Interviewer: The target is an acylphosphatase from Teratosphaeriaceae, or possibly one domain of it: MSKRITYKVEGDVQGVNYRSFAVQKANGLNITGWAKNESDGTVGGEAQGDASSIDKFVEHLRMGPSAAKVSKVDHSDIETKNSDNGFER

The starting binder is a nanobody: EVQLVESGGGLVQPGGSLRLSCVGSGRISSDYILGWYRQAPGQEPEFLARIFSLGYLEYADSVKGRFTISRDLAKSTVYLQMDYLKPEDTAVYYCNALDLETGEYAWGQGTQVTVSS

Where on the target does it sit?

Designer: On a patch formed by the target's helix residues Lys25, Leu29, Lys56, Glu59, His60, Arg62 and Met63, and its strand residues Lys69 and Val70. Numbering is sequential along each chain and follows no antibody scheme. The structures and binding effects, however plausible, are computed rather than measured.

Interviewer: Can you tell me whether G103D with E104T improves or worsens binding?

Designer: It worsens predicted binding greatly. In the binder's CDR3, Gly103 grazes target Lys69 and Val70, and Glu104 forms a salt bridge with that lysine. The variant has no reliable placement. Threonine cannot keep the charge pair, but either mutation could be responsible.

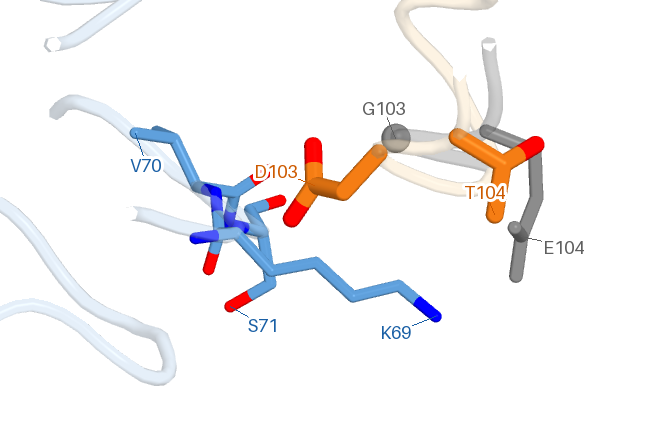
G103D and E104T laid onto the earlier pose, with old side chains gray, new ones orange, and target Lys69, Val70 and Ser71 blue. Throughout, dashed lines are the polar contacts of just the one model drawn; the text follows the consensus of the predictions, so the two can differ.

Interviewer: Should I expect Y56S to boost binding?

Designer: No, expect a steep decline. Tyr56, in the binder's CDR2, rests against target Lys56 and His60 and hydrogen-bonds to the histidine. Serine keeps a hydroxyl but probably lacks the reach and surface for either job, and no convincing complex emerges.

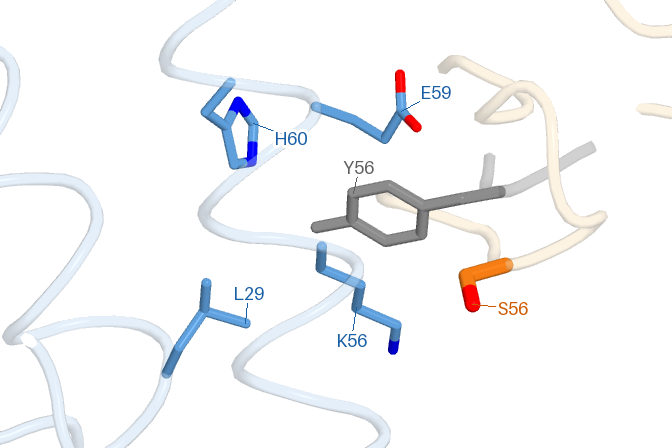
Y56S with target Leu29, Lys56, Glu59 and His60.

Interviewer: Is the T102I variant likely to gain or lose affinity?

Designer: Likely to lose it. Binder Thr102, in CDR3, only brushes target Lys69, yet with isoleucine the docking becomes uncertain. So faint a contact does not explain the loss.

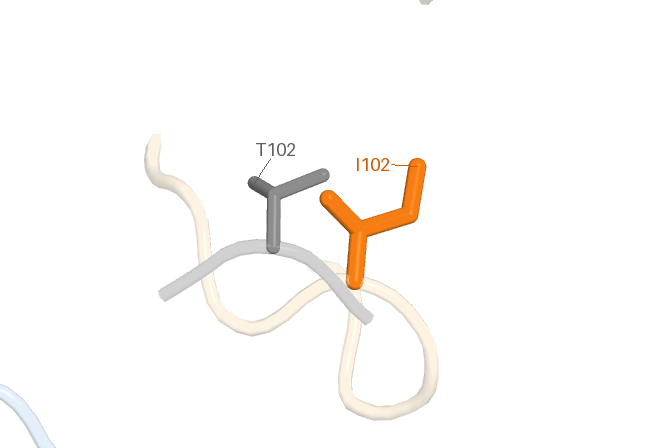
T102I, with no target residue near enough to draw.

Interviewer: Does L54N disrupt association with the target?

Designer: Yes, severely, by prediction. Binder Leu54, in CDR2, lies against target Glu59 and hydrogen-bonds to it through the backbone. Asparagine's amide may fit poorly there or alter the loop's turn, though the variant's position is too uncertain to tell.

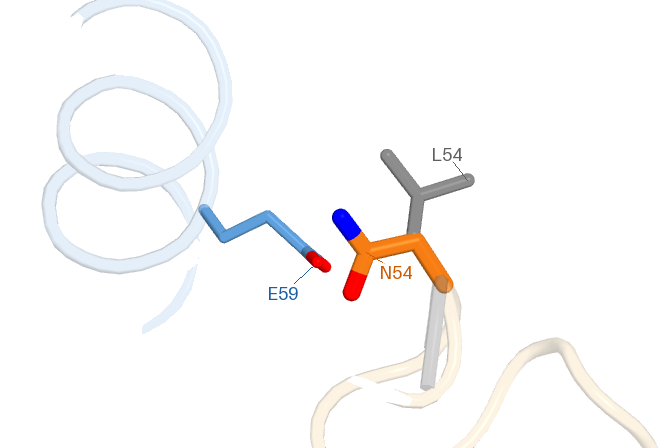
L54N laid onto the earlier pose, beside target Glu59.

Interviewer: Does F52I improve or worsen binding?

Designer: It is predicted to worsen it sharply. Binder Phe52 sits in CDR2 against target Glu59, His60 and Met63. Isoleucine gives no dependable complex, which suggests that a branched hydrophobic group cannot replace the broad, flat ring.

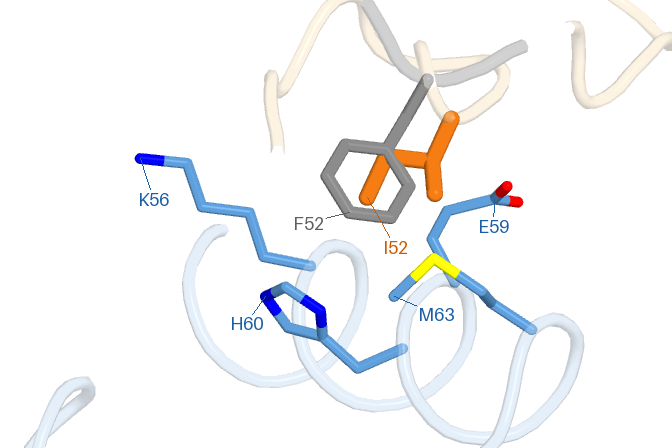
F52I with target Lys56, Glu59, His60 and Met63.

Interviewer: Should I expect a boost from I33T with Y105N?

Designer: No, expect a large decline. Binder Ile33, in CDR1, leans on target Met63, which Tyr105 in CDR3 just grazes. The variant cannot be placed with confidence. Both mutations may thin the nonpolar cover around the methionine, but their effects cannot be separated.

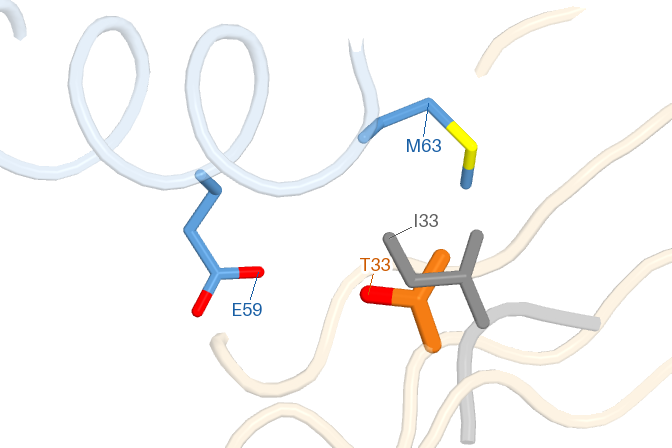
I33T with target Glu59 and Met63.

Interviewer: Assess whether F52S with Y56S is likely to gain or lose affinity.

Designer: Likely to lose a great deal. The binder gives up both rings that meet target His60 and finds no clear seat. Y56S is already very damaging alone, and a second small side chain is unlikely to restore the missing surface.

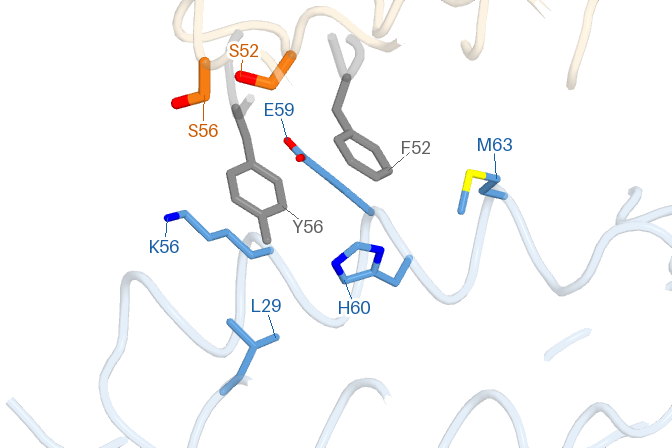
F52S and Y56S with target Leu29, Lys56, Glu59, His60 and Met63.

Interviewer: Does L54K with Y56D disrupt association?

Designer: Yes, the predicted disruption is severe. Binder Leu54 touches target Glu59 and binder Tyr56 touches target Lys56, so the new charges look complementary, yet no reliable complex results. Exposed charge pairs may not repay the loss of close packing.

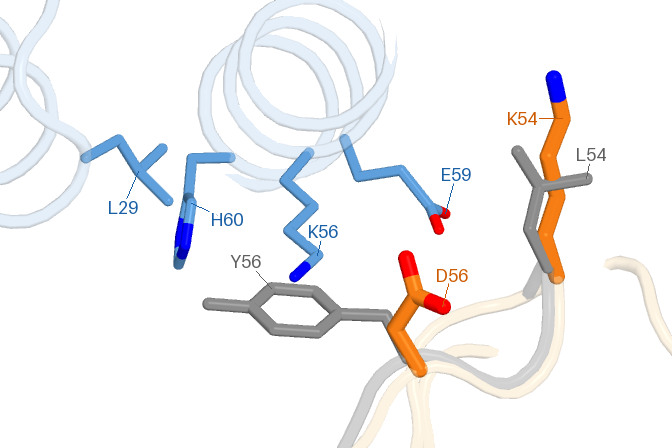
L54K and Y56D laid onto the earlier pose, with target Leu29, Lys56, Glu59 and His60.

Interviewer: Can you tell me whether G103W improves or worsens binding?

Designer: It worsens modelled binding greatly. Binder Gly103 only skims target Lys69 and Val70, and tryptophan leaves the placement unresolved. Its fused rings may be the wrong shape for that space.

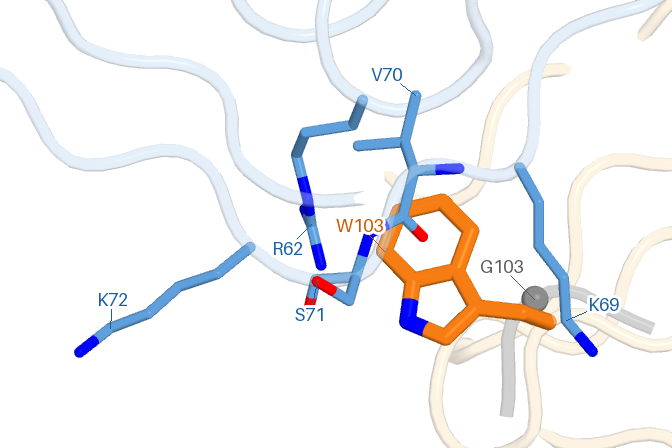
G103W laid onto the earlier pose, with target Arg62, Lys69, Val70, Ser71 and Lys72.

Interviewer: Should I expect L57A to boost binding?

Designer: No, expect essentially no change. Neither side chain at this CDR2 position keeps contact with the target. Nearby, binder Leu54 gains packing against target Asp55, while binder Tyr56 loses its packing against target His60. The starting design remains the current lead.

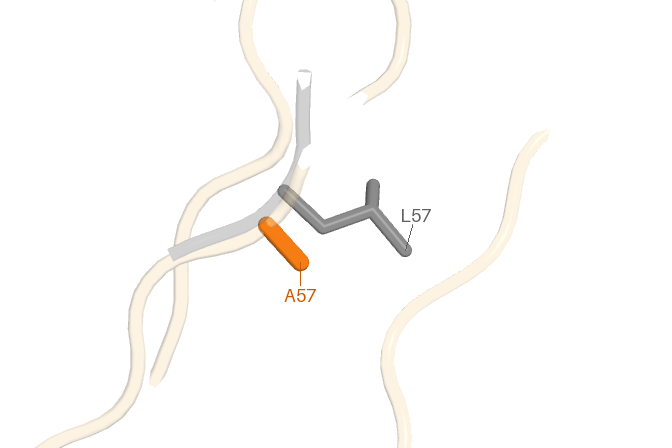
L57A, with no target residue near enough to draw.

Interviewer: Is E101K with G103Y likely to gain or lose affinity?

Designer: Likely to gain, and this variant becomes the current lead. Where glycine hardly reached the target, binder Tyr103 lies against its Arg62, Val70, Ser71 and Lys72. Binder Leu54 also picks up target Asp55. A single ring plausibly fits where tryptophan does not. Binder position 101 makes no lasting contact before or after, but its charge reversal could matter, so the credit belongs to the pair.

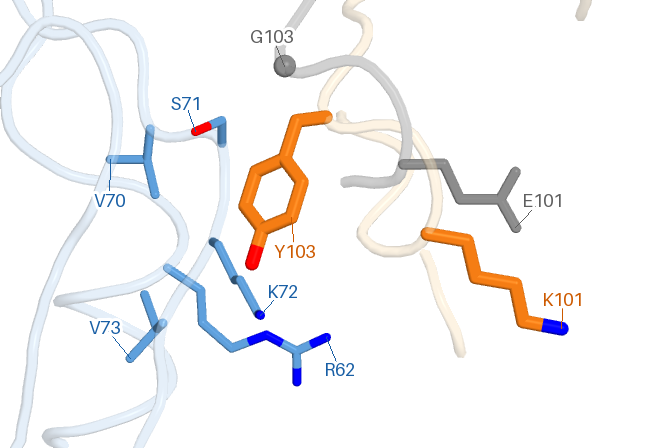
E101K and G103Y with target Arg62, Val70, Ser71, Lys72 and Val73.

Interviewer: Does adding L54S disrupt association?

Designer: No, predicted association is promoted, and the mutation joins the current lead. Binder Leu54 rests against target Asp55 and Glu59, whereas serine hydrogen-bonds to Glu59. Binder Tyr103 also trades target Ser71 for Lys69. A small hydroxyl may suit this acidic spot. Polarity alone seems insufficient, since asparagine fares badly, albeit in the starting design.

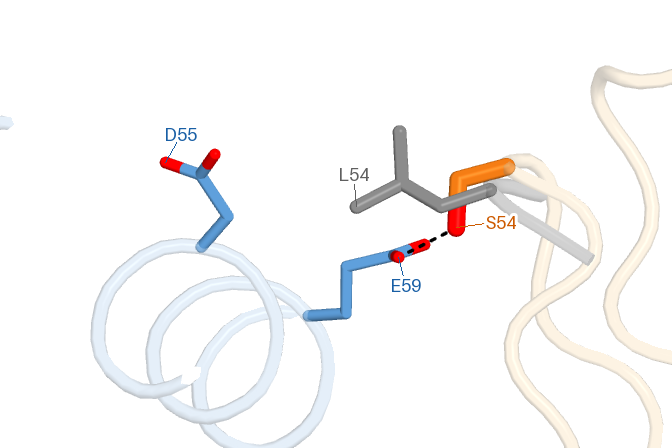
L54S with target Asp55 and Glu59.

Interviewer: Does F52K with Y105H improve or worsen binding?

Designer: Computed binding is far worse. A flexible, charged chain replaces the binder ring that covers target Glu59, His60 and Met63, and the docking becomes unreliable. Binder Tyr105 only grazes that methionine, so I suspect F52K more, but the two are not separated here.

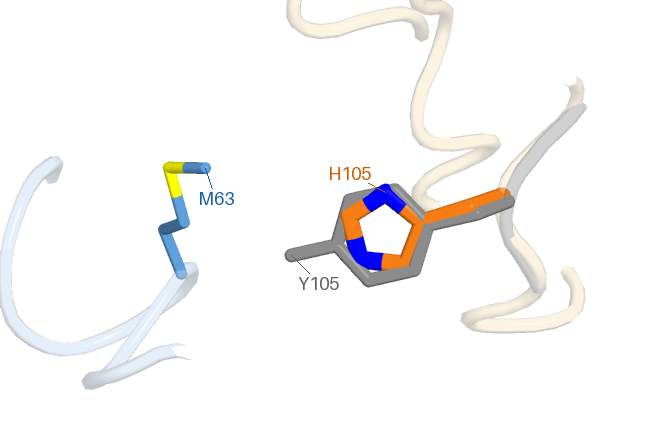
Y105H laid onto the earlier pose, beside target Met63.

Interviewer: Should I expect S53A with E58M to boost binding?

Designer: No, expect a steep decline. In the binder's CDR2, Ser53 hydrogen-bonds to target Glu59, and Glu58 forms a salt bridge with target Lys25. The variant lacks both the hydroxyl and the charge, and has no trustworthy placement. Either loss could matter.

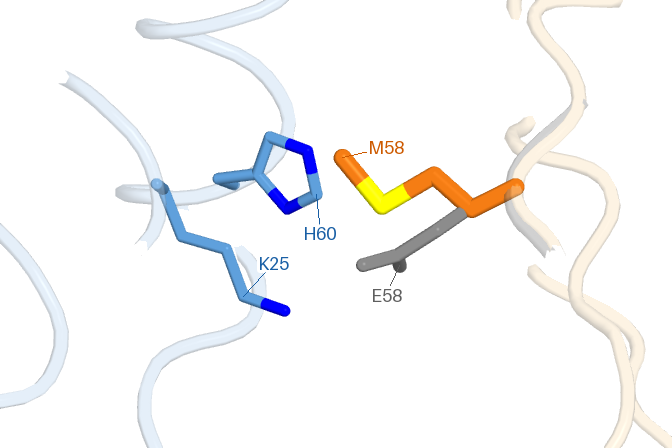
E58M laid onto the earlier pose, with target Lys25 and His60.

Interviewer: Assess whether Y56I is likely to gain or lose affinity.

Designer: Likely to lose heavily. Binder Ile56 touches target Asp55 and Lys56 but gives up tyrosine's packing and hydrogen bond with His60. Binder Glu58 now hydrogen-bonds to that histidine and drops its salt bridge with target Lys25. The tyrosine thus seems to help organize its neighbor's contacts too.

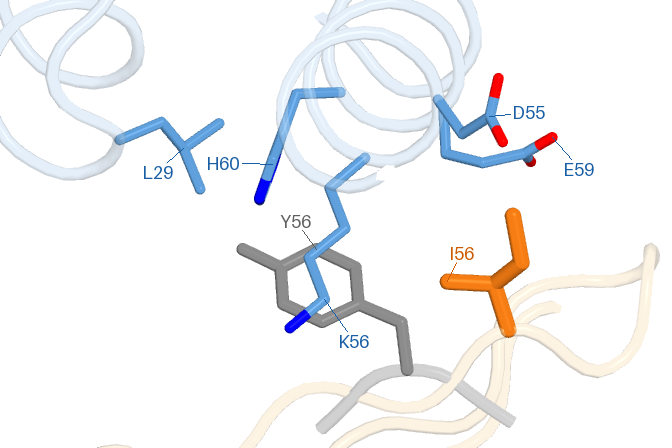
Y56I with target Leu29, Asp55, Lys56, Glu59 and His60.

Interviewer: Does Y105F disrupt association?

Designer: Yes, it is predicted to weaken it. Either ring only brushes target Met63, but binder Phe52 loses its contact with that methionine, and binder Tyr103 shifts from target Lys69 to Ser71. The missing hydroxyl may support the interface indirectly.

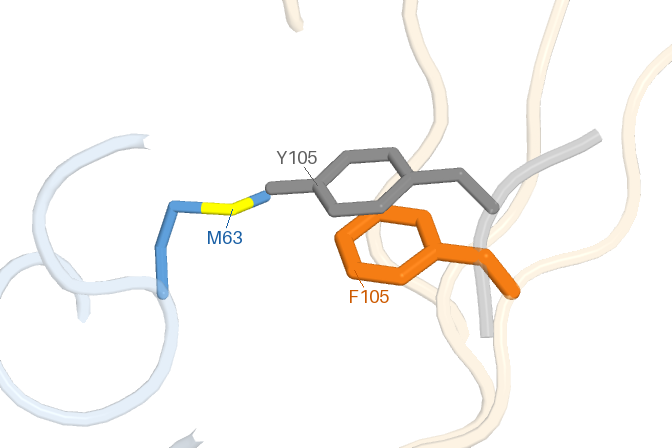
Y105F beside target Met63.

Interviewer: Can you tell me whether Y103I improves or worsens binding?

Designer: It worsens predicted binding greatly. In the current lead, Tyr103 lies on target Lys69 and Val70, and isoleucine yields no convincing complex. Binder Lys101 is still present, so the tyrosine matters in its own right, probably through its shape and reach.

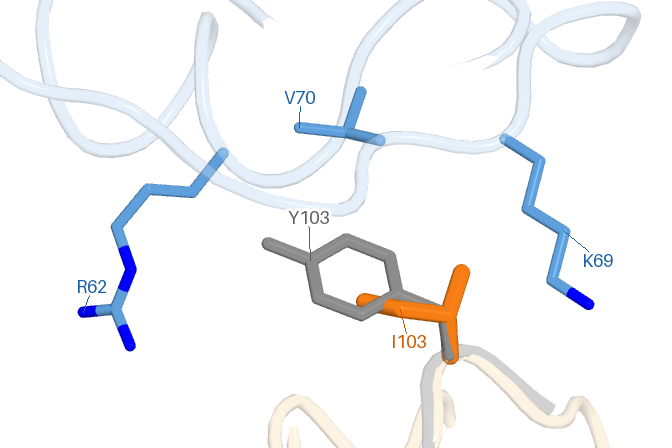
Y103I laid onto the earlier pose, with target Arg62, Lys69 and Val70.

Interviewer: Should I expect a boost from Y103D with E104T?

Designer: No, expect a large decline. Binder Glu104 has no persistent target contact in the current lead, so the likelier cause is removing the ring from target Lys69 and Val70. The variant's placement is too uncertain to confirm that.

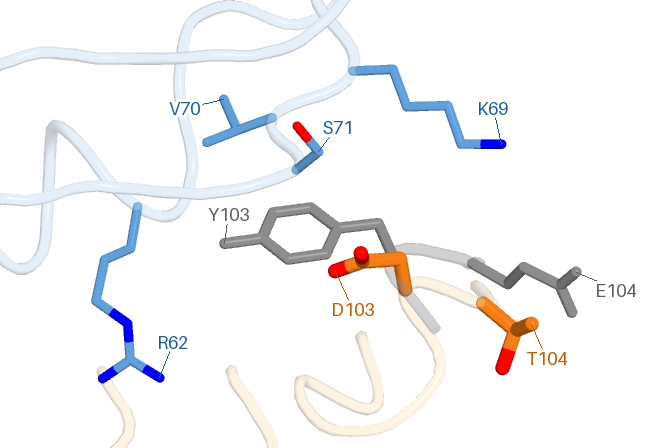
Y103D and E104T laid onto the earlier pose, with target Arg62, Lys69, Val70 and Ser71.

Interviewer: Is E58D likely to gain or lose affinity?

Designer: Likely to lose a great deal. Binder Glu58 pairs with target Lys25. Aspartate keeps the charge but is one carbon shorter, and no dependable complex emerges, suggesting that the salt bridge needs glutamate's length.

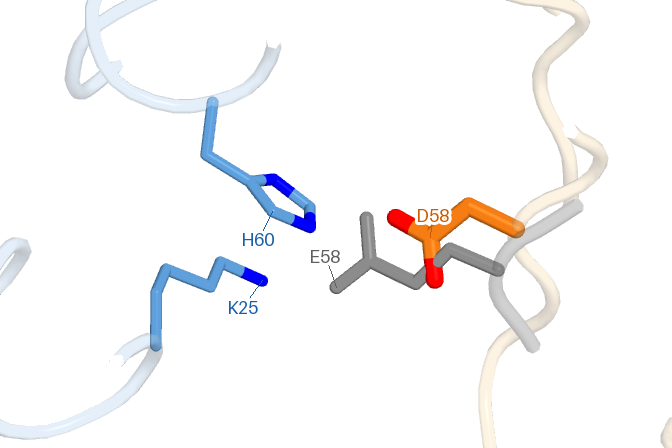
E58D with target Lys25 and His60.

Interviewer: Which design comes out best overall?

Designer: The one carrying L54S, E101K and G103Y: EVQLVESGGGLVQPGGSLRLSCVGSGRISSDYILGWYRQAPGQEPEFLARIFSSGYLEYADSVKGRFTISRDLAKSTVYLQMDYLKPEDTAVYYCNALDLKTYEYAWGQGTQVTVSS

It is predicted to bind far better than the start, with moderate confidence in its modelled interface.

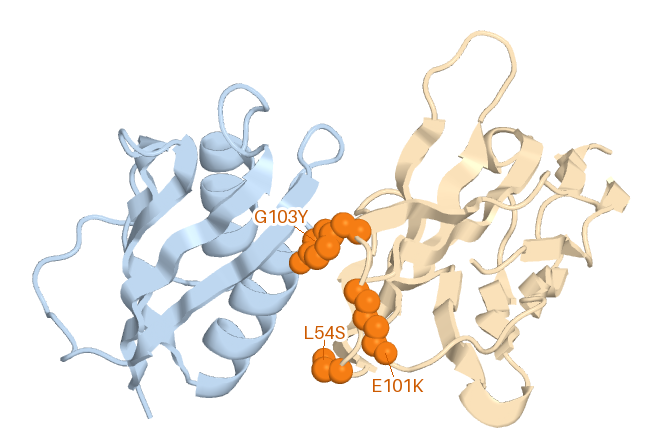
The final complex, with the target pale blue, the binder pale orange, and the side chains changed by L54S, E101K and G103Y as orange spheres.

Interviewer: So what does this target want from a binder?

Designer: The predictions favor aromatic rings at three binder positions: Phe52 over target Glu59, His60 and Met63, Tyr56 against target Lys56 and His60, and Tyr103 on target Lys69 and Val70. The binder's Ile33, Arg50 and Leu98 also surround the methionine, though that arginine sits near the like charge of target Lys25.

Around this core, they favor polar groups of a particular length: binder Ser53 and Ser54 for target Glu59, and binder Glu58 for target Lys25. They also favor keeping the hydroxyl of binder Tyr105.

They argue against replacing the binder's rings with small, branched or charged side chains, shortening its Glu58, or using asparagine at 54 or tryptophan at 103. On this surface, matching charge or hydrophobicity appears insufficient unless shape and reach match too.